# Antibody Fv variants against a nucleotidyltransferase domain protein

The target was Polymerase beta nucleotidyltransferase domain-containing protein.

Target sequence: MSLPDKNRFGLTARDMQTLREIFDQYPEVKTVVVFGSRAKGTFAAGSDIDLAIMDRLKSEDVIRRIKSALDDSTLPYFVDLVGYHFLQDAAFKEHIDRVGVDLFCRGN

Starting Fv, numbered sequentially along each chain: VH: QVQLVQSGAEVKKPGASVKVSCKAFGYTDTINQYHWVRQAPGQGLEWVGWIIYFTERTNYAQKFQGRVTMTRDTSISTAYMELSRLRSDDTAVYYCARENLLLLGEFIWGQGTMVTVSS VL: DIQMTQSPSSVSASVGDRVTIACRASESINIFLNWYQQRPGKAPQLLIYAPSSLQSGVPSRFSGSGSGTDFTLTINSLQPEDFATYYCQQNIFPILTFGGGTKLEIK

Computed backbone of the complex, before any changes:
């Protein structure tokens, strides 16, 4: 019986490696969580990857650059990337707080 | 191989607090989530909550909101669960369990800590 | 919250028997189901994940199957060490939900 080739988010090791390599290029990004259907396990094949950068960033410029890098990658999914601390909608922040699952962590 | 070693058994009076430790031995360089799960004598498993080790983000079962606090100390590879305002029905074995968020099948348990709450 | 319903709650069986334990989720959990074995006085141990993958060191007489809402654990040719309590558990973030357990006793 072989191990499944996808993790709890429905993403392959290659998908995760692509995400990790992109986020690794941005030292100010230390915590990225997944929310939405992939965090809740209700995703379908081809569902978007909903991600939030939890770090306090100086500006939204790094988010735009990462989104561009994701769009240019071999990742076969659309990534909806937001900055948690730039969100104005309290309900949206509360959703991320309630269901957000760490996908990328950088620490020592 | 990673091992989780928990602190020793505790006897407490109603109204007191207890803090259980869970020390990890072995290499852990991936994203880890520590669960706390309790089991009253003769009963099933009941989830108390989790903590994300690196970020200290927590999620507590509704039943324990306001009474439980989960923390960790990265310098000694230890996760903690503190339960306050203890009642006799909090008497249980408390387990920590570590899950790798990125790899299915990596879910390991501590040996359990018996907490007895008696008047 | 996802409810996990486990049946039967107990079963008596003899060494050499085949036993099947069922677990049903209140909504789809895809493949994110774990099975645990717990001996009296011991911590649970992961037996099966995803829901047919055997953990390292688990004998081949154990097997799991299912997806979505209906899952089974099968033990072929019971051995004396298999008499324990078995729990299913959904592995969909953000909460853990366990089944009520199935106590497997020697007949």
């Amino acid at each position: 019986m072989s191990l499944p080739d996808k993790n709890r988010f429905g993403l392959t090791a290659r998908d995760m490696q692509t995400l990790r390599e992109i986020f690794d290029q941005y030292p100010e990004v230390k915590t990225v969580v997944v929310f939405g259907s992939r965090a809740k396990g209700t995703f379908a094949a081809g569902s978007d990857i909903d991600l939030a950068i939890m770090d306090r960033l100086k500006s939204e410029d790094v988010i735009r650059r990462i989104k561009s890098a994701l769009d240019d990658s071999t990742l076969p999914y659309f990534v909806d990337l937001v900055g948690y601390h730039f969100l104005q909608d309290a309900a949206f922040k509360e959703h991320i707080d309630r269901v957000g699952v760490d996908l990328f962590c950088r620490g020592n | 191989q990673v091992q989780l070693v928990q602190s020793g058994a505790e006897v407490k009076k109603p109204g007191a607090s207890v803090k259980v430790s869970c020390k990890a031995f072995g290499y852990t360089d991936t994203i880890n989530q520590y669960h706390w799960v309790r089991q009253a004598p003769g009963q099933g498993l009941e989830w108390v909550g989790w903590i994300i080790y690196f970020t200290e983000r927590t999620n507590y079962a509704q039943k324990f909101q306001g009474r439980v606090t989960m923390t960790r100390d990265t310098s000694i590879s230890t996760a903690y669960m503190e339960l306050s305002r203890l009642r006799s029905d909090d008497t249980a074995v408390y387990y920590c369990a570590r899950e790798n968020l990125l790899l299915l099948g990596e879910f390991i348990w501590g040996q359990g800590t018996m907490v007895t709450v008696s008047s | 919250d996802i409810q996990m319903t486990q049946s039967p709650s107990s079963v008596s069986a003899s060494v050499g028997d085949r036993v099947t334990i069922a677990c049903r989720a209140s909504e789809s959990i895809n493949i994110f189901l774990n099975w645990y074995q717990q001996r009296p006085g011991k911590a649970p141990q992961l037996l099966i994940y995803a829901p047919s993958s055997l953990q390292s060191g688990v004998p081949s007489r154990f097997s799991g199957s299912g997806s979505g809402t209906d899952f089974t654990l099968t033990i072929n040719s019971l051995q004396p060490e298999d008499f324990a309590t078995y729990y299913c558990q959904q592995n969909i973030f953000p909460i853990l939900t366990f089944g009520g357990g199935t106590k497997l006793e020697i007949k």

All structures and binding outcomes were computed from modelled interfaces, not measured.

## Variant 1

Logged VH T55->Y, VH R57->D and VL N30->L. T55 had hydrogen-bonded to target D102, R57 had formed a salt bridge with it, and N30 had grazed target F43. Predicted affinity worsened. No reliable pose emerged, but an acid facing target D102 could have been repelled.

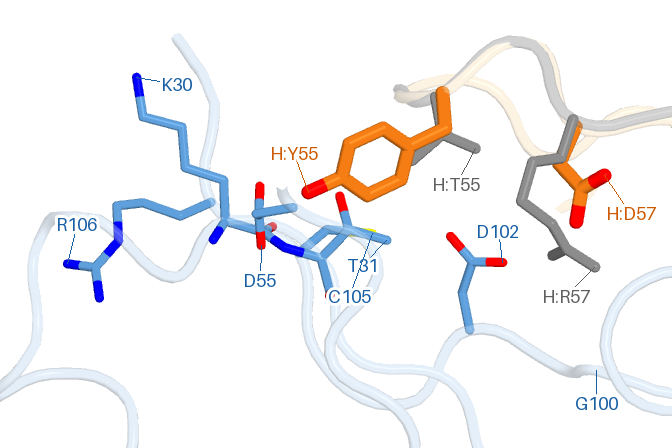
VH T55->Y and R57->D overlaid on the earlier pose near target D102, with old side chains gray, new ones orange and target residues blue. Only one of the repeated predictions is pictured each time, with dashes for its possible hydrogen bonds; the description keeps to bonds found in a majority of the models.

## Variant 2

VH L104->D, VL I92->W and VL F93->L changed residues lying against target R8, K40/G41 and R8/V101, respectively. Predicted affinity went down. The Fv could not be placed with confidence, so contacts offered no explanation.

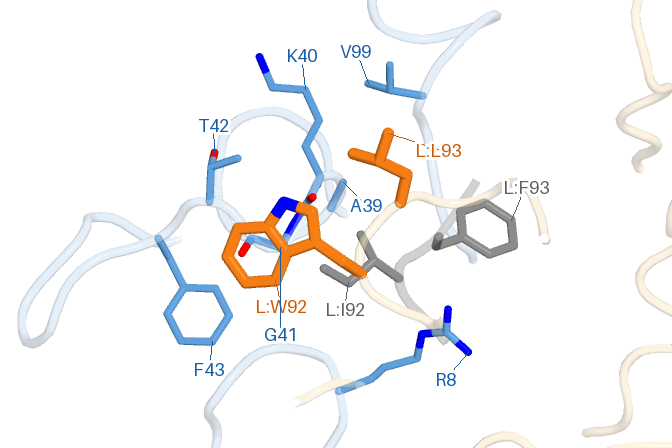
VL I92->W and F93->L overlaid on the earlier pose near target R8 and K40.

## Variant 3

VH F54->S replaced a ring resting on target C105, while VL N30->D and F32->M altered two neighbours of target F43. The variant was dropped for weaker predicted binding. Its pose was uncertain, though losing two aromatic rings may have cost packing.

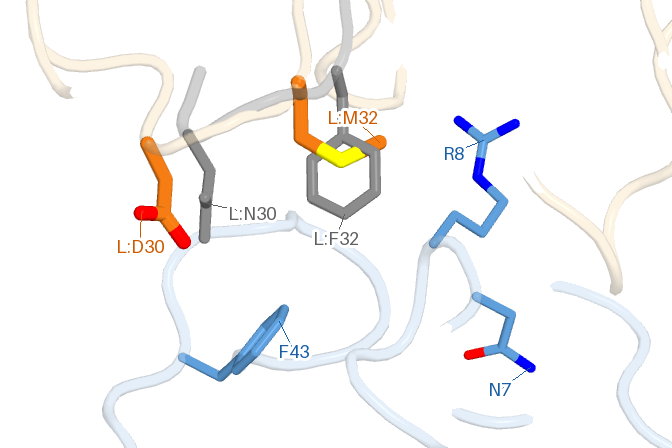
VL F32->M and N30->D beside target R8 and F43.

## Variant 4

In VH, I31->L, R57->L and L101->W changed three residues surrounding target D102. Modelled recognition was poorer than in the working design. No dependable geometry resulted, although leucine could not have kept the arginine's salt bridge.

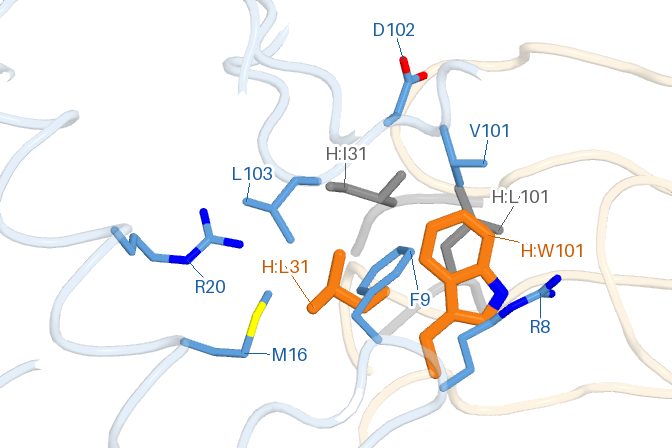
VH L101->W and I31->L near target R8, V101 and D102.

## Variant 5

VH I52->H changed a contact with target D102, while VH L101->W, VH L104->A and VL F32->W changed three with target R8. Computed affinity trailed that of the working design. Placement was unresolved; the tryptophans were possibly too bulky.

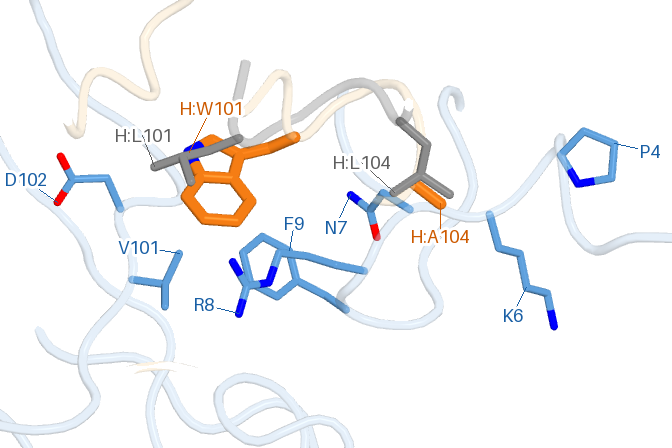
VH L101->W and L104->A around target R8.

## Variant 6

Logged VH I31->A, L101->V and L102->Q. The old side chains had touched target D102 through C105, R8/V101/D102 and M16, respectively. Predicted affinity worsened, and the start remained the working design. Without a trustworthy pose, lost hydrophobic packing was only a guess at the cause.

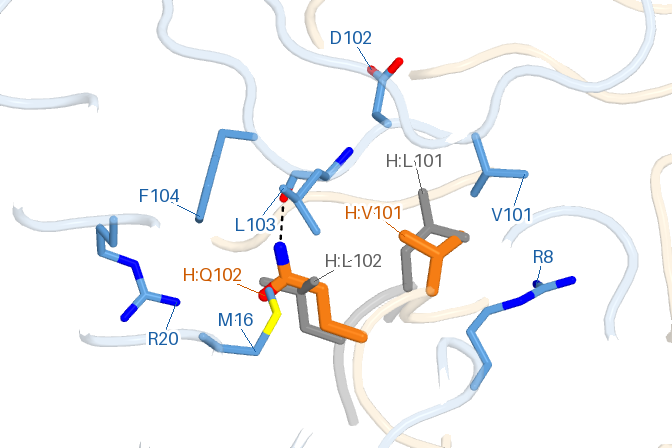
VH L102->Q and L101->V near target M16 and V101.

## Variant 7

VH I52->T changed a contact with target D102, and VH L101->V and L104->I reshaped two with target R8. Predicted affinity went up, and all three mutations were carried forward.

VH T52 stayed against target D102, VH V101 reached target F9, and VH I104 added target P4 and N7. Wider coverage of this N-terminal loop may have helped, though no mutation was tested alone.

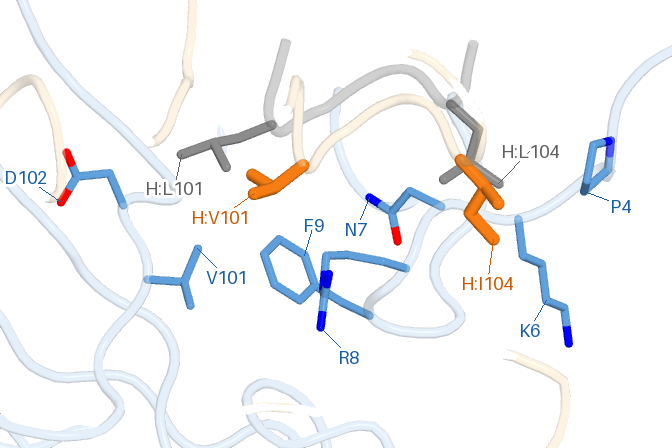
VH L101->V and L104->I with target P4, N7, R8 and F9.

## Variant 8

VH Y53->W, T55->A and R57->K replaced, respectively, a glancing contact, a hydrogen bond and a salt bridge with target D102. The variant was dropped, as it was predicted to bind worse.

VH W53 and A55 bonded to target D102 through their backbones, while VH K57 paired with target D97. Backbone bonds perhaps compensated poorly for the lost side-chain interactions.

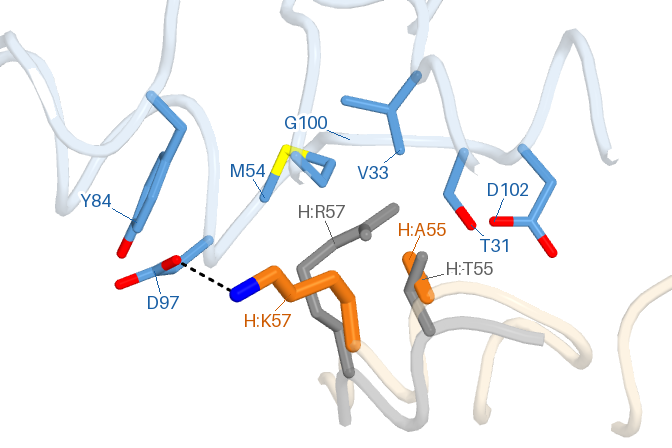
VH R57->K and T55->A near target D97 and D102.

## Variant 9

VH R57->K and L102->H came with the reversions VH V101->L and I104->L. The arginine had held target G100 and D102, the leucine had brushed target N7, F9 and M16, and the other two had flanked target R8. Predicted recognition improved greatly over the working design, which this variant replaced.

The pose shifted, and VH K57 bonded to the target D97 backbone. VH H102 nestled against target F9, M16 and L103 and hydrogen-bonded to the backbones of target R8 and D102. A ring able both to pack and to hydrogen-bond plausibly suited this patch, although four mutations shared the gain.

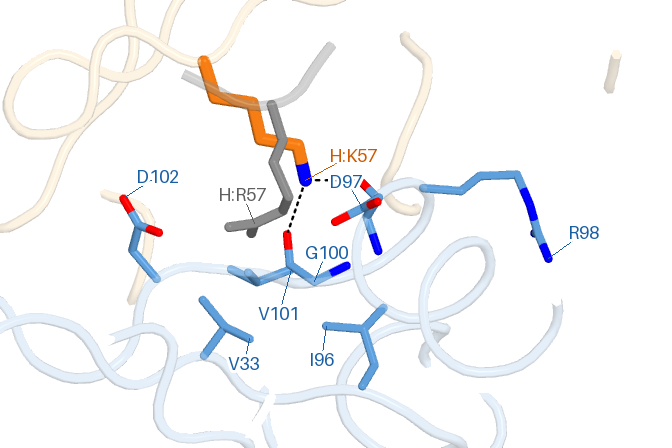
VH R57->K near target D97, G100 and D102.

## Variant 10

VH H102->F changed the ring against target F9, M16 and L103. It came with VL F32->L, at a contact with target G41, and VL F93->E, at a position lacking a steady partner. Computed affinity trailed far behind the working design's.

VH F102 kept the packing but lost both hydrogen bonds. VL L32 met target R8, and VL E93 only skimmed target R8 and K40. The missing bonds or the lost VL rings could have been responsible.

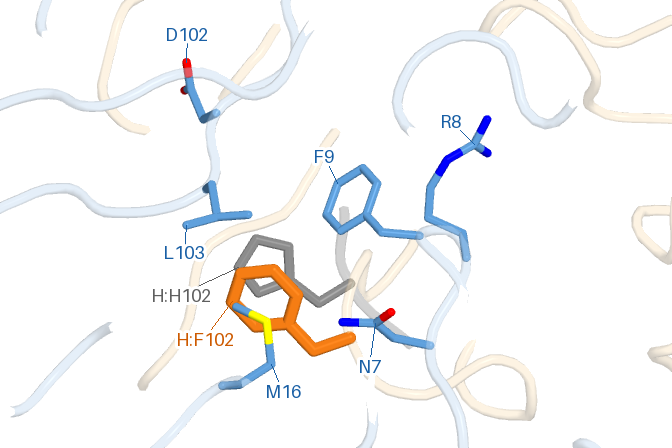
VH H102->F among target F9, M16 and L103.

## Variant 11

Logged VH H102->N, again at the target F9/M16/L103 patch, with VL I31->F, F32->I and F93->M. VL I31 had touched target L3, VL F32 target G41, and VL F93 nothing consistently. Predicted affinity worsened.

In a shifted pose, VH N102 bonded only to target N7. All three new VL residues found contacts, including M93 with target R8, A39 and K40, but these perhaps failed to offset the histidine's lost interactions.

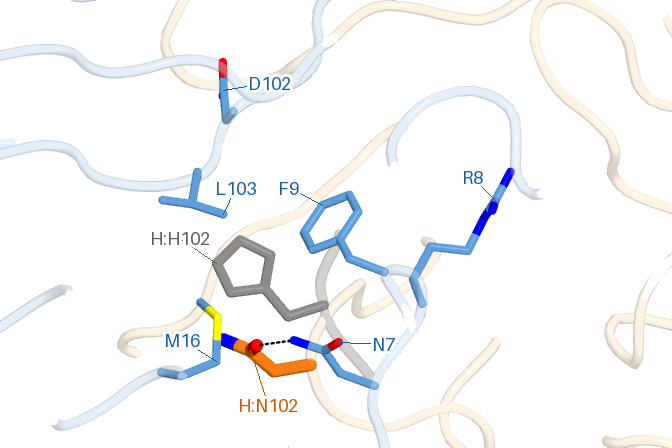
VH H102->N near target N7, F9 and M16.

## Variant 12

This variant combined VH Y53->F, K57->R and H102->L. The tyrosine had lacked a stable contact, the lysine had bonded to target D97, and the histidine to target R8 and D102. Predicted affinity went down.

VH R57 bonded to the backbones of target I96, D97 and G100, but VH L102 scarcely reached the histidine's patch, which seemed the likelier cause.

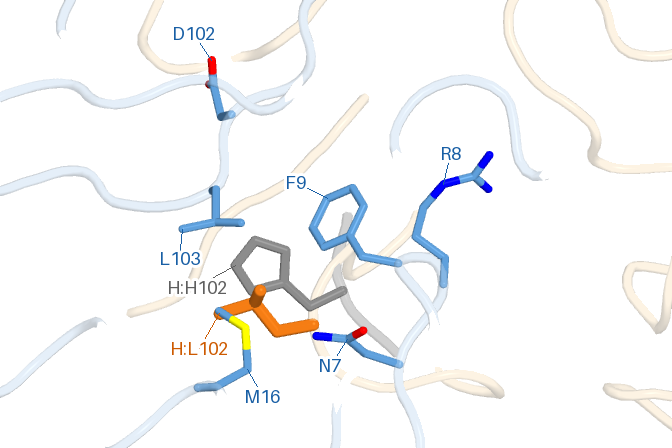
VH H102->L beside target F9, M16 and L103.

## Variant 13

VH T55->K, K57->Y and H102->S replaced hydrogen-bond partners of target D102, D97 and R8/D102, respectively, while VL I92->D changed a contact with target K40. The variant was dropped for much weaker predicted binding. No credible pose was available to explain the loss.

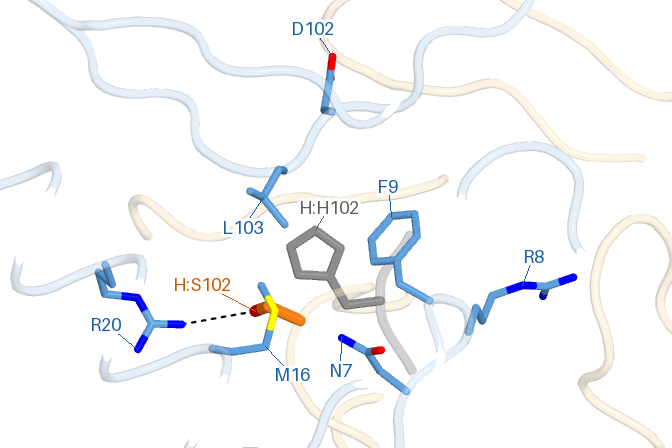
VH H102->S near target R8, M16 and D102.

## Variant 14

VH Y53->F and K57->R returned, now with VL N91->G. The tyrosine had no steady partner, the lysine had bonded to target D97, and the asparagine's backbone to target R8. Modelled recognition improved over the working design, and all three mutations were kept.

VH R57 bonded to the target I96, D97 and G100 backbones and formed a salt bridge with D97. VH F53 grazed target D102, and VL G91 kept the backbone bond. The contrast with variant 12 suggested a benefit from VH H102, VL G91 or both, although the histidine lost its two hydrogen bonds here.

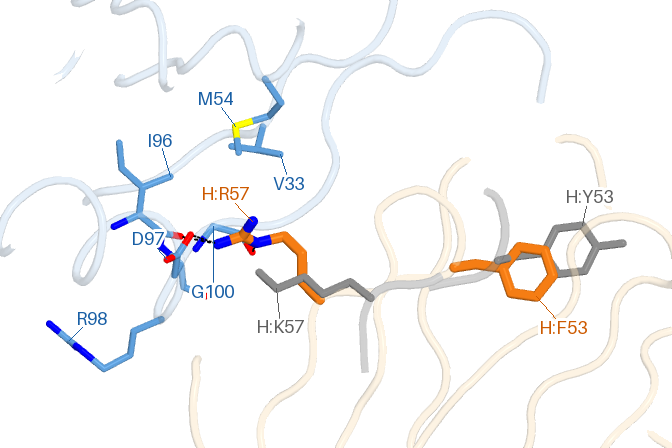
VH K57->R and Y53->F near target I96, D97 and G100.

## Variant 15

VH F54->Y changed a ring against target C105 and N108, alongside VL I31->L, F32->N and G91->D. In VL, I31 had no regular partner, F32 had covered target R8, G41 and F43, and G91 had bonded to target R8. Expected affinity fell far short of the working design's.

The pose moved. VH Y54 retained target C105, but VL N32 held only target G41 and VL D91 lost the backbone bond, suggesting that the damage lay mainly in VL.

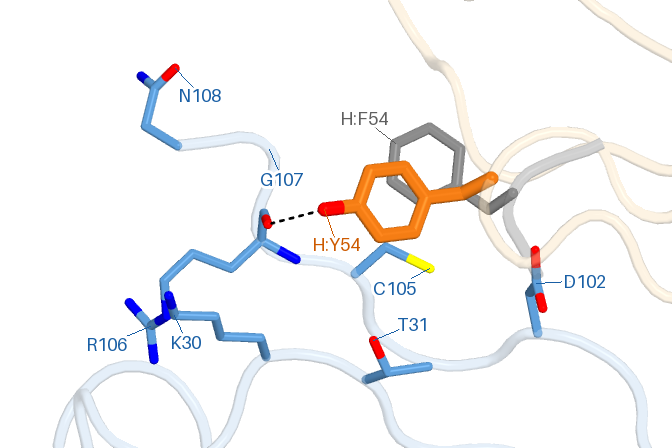
VH F54->Y beside target D102, C105 and N108.

## Variant 16

Logged VH T52->Y, VL I31->M and VL I92->D. T52 had rested on target V101, I92 on target G41 and T42, and I31 on nothing steadily. Predicted affinity worsened sharply.

VH Y52 bonded to the target G100 backbone and VL M31 reached target F43, but VL D92 disengaged, and VH F54 and T55 lost their backbone bonds to target D102. Crowding by the tyrosine and lost isoleucine packing were both plausible causes.

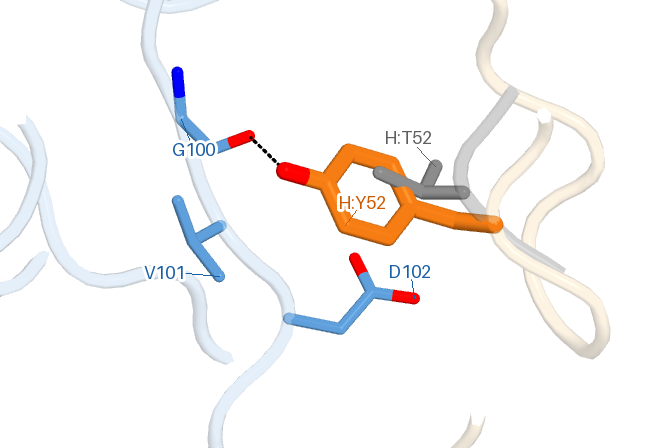
VH T52->Y against target G100, V101 and D102.

## What the predictions favored

Variant 14 ranked best, with predicted binding far above the start's and a confidently modelled interface. Its net mutations were VH I52->T, Y53->F and L102->H, and VL N91->G.

Final Fv: VH: QVQLVQSGAEVKKPGASVKVSCKAFGYTDTINQYHWVRQAPGQGLEWVGWITFFTERTNYAQKFQGRVTMTRDTSISTAYMELSRLRSDDTAVYYCARENLHLLGEFIWGQGTMVTVSS VL: DIQMTQSPSSVSASVGDRVTIACRASESINIFLNWYQQRPGKAPQLLIYAPSSLQSGVPSRFSGSGSGTDFTLTINSLQPEDFATYYCQQGIFPILTFGGGTKLEIK

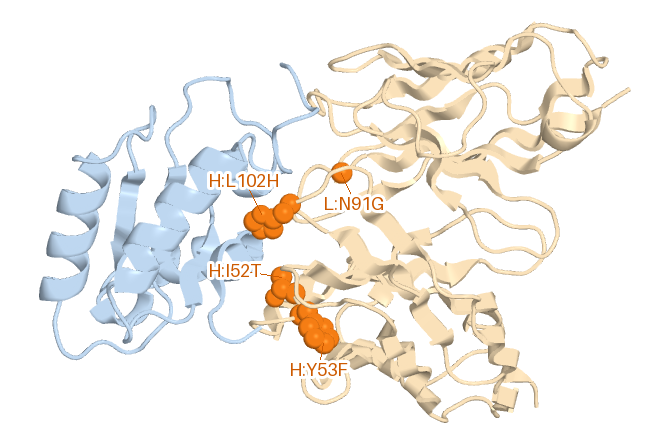
The final complex, with the target pale blue, the binder pale orange and side chains differing from the start as orange spheres.

Because mutations came in groups, preferences at single positions remained inferences. Along target I96 to C105, the predictions favored a long basic side chain at VH 57, small threonines at VH 52 and 55, and hydrophobic VH I31 and F54. Beside target M16, they favored histidine at VH 102; every variant that replaced it fared worse.

Around target R8 and A39 to F43, they favored aliphatic residues at VH 101, VH 104 and VL 92, phenylalanines at VL 32 and 93, and a backbone hydrogen bond from VL 91. The changes to avoid, seen only in variants with weaker predicted binding, were rings at VH 52, tryptophan at VH 101 and new acidic side chains, even beside the target's basic R8 and K40.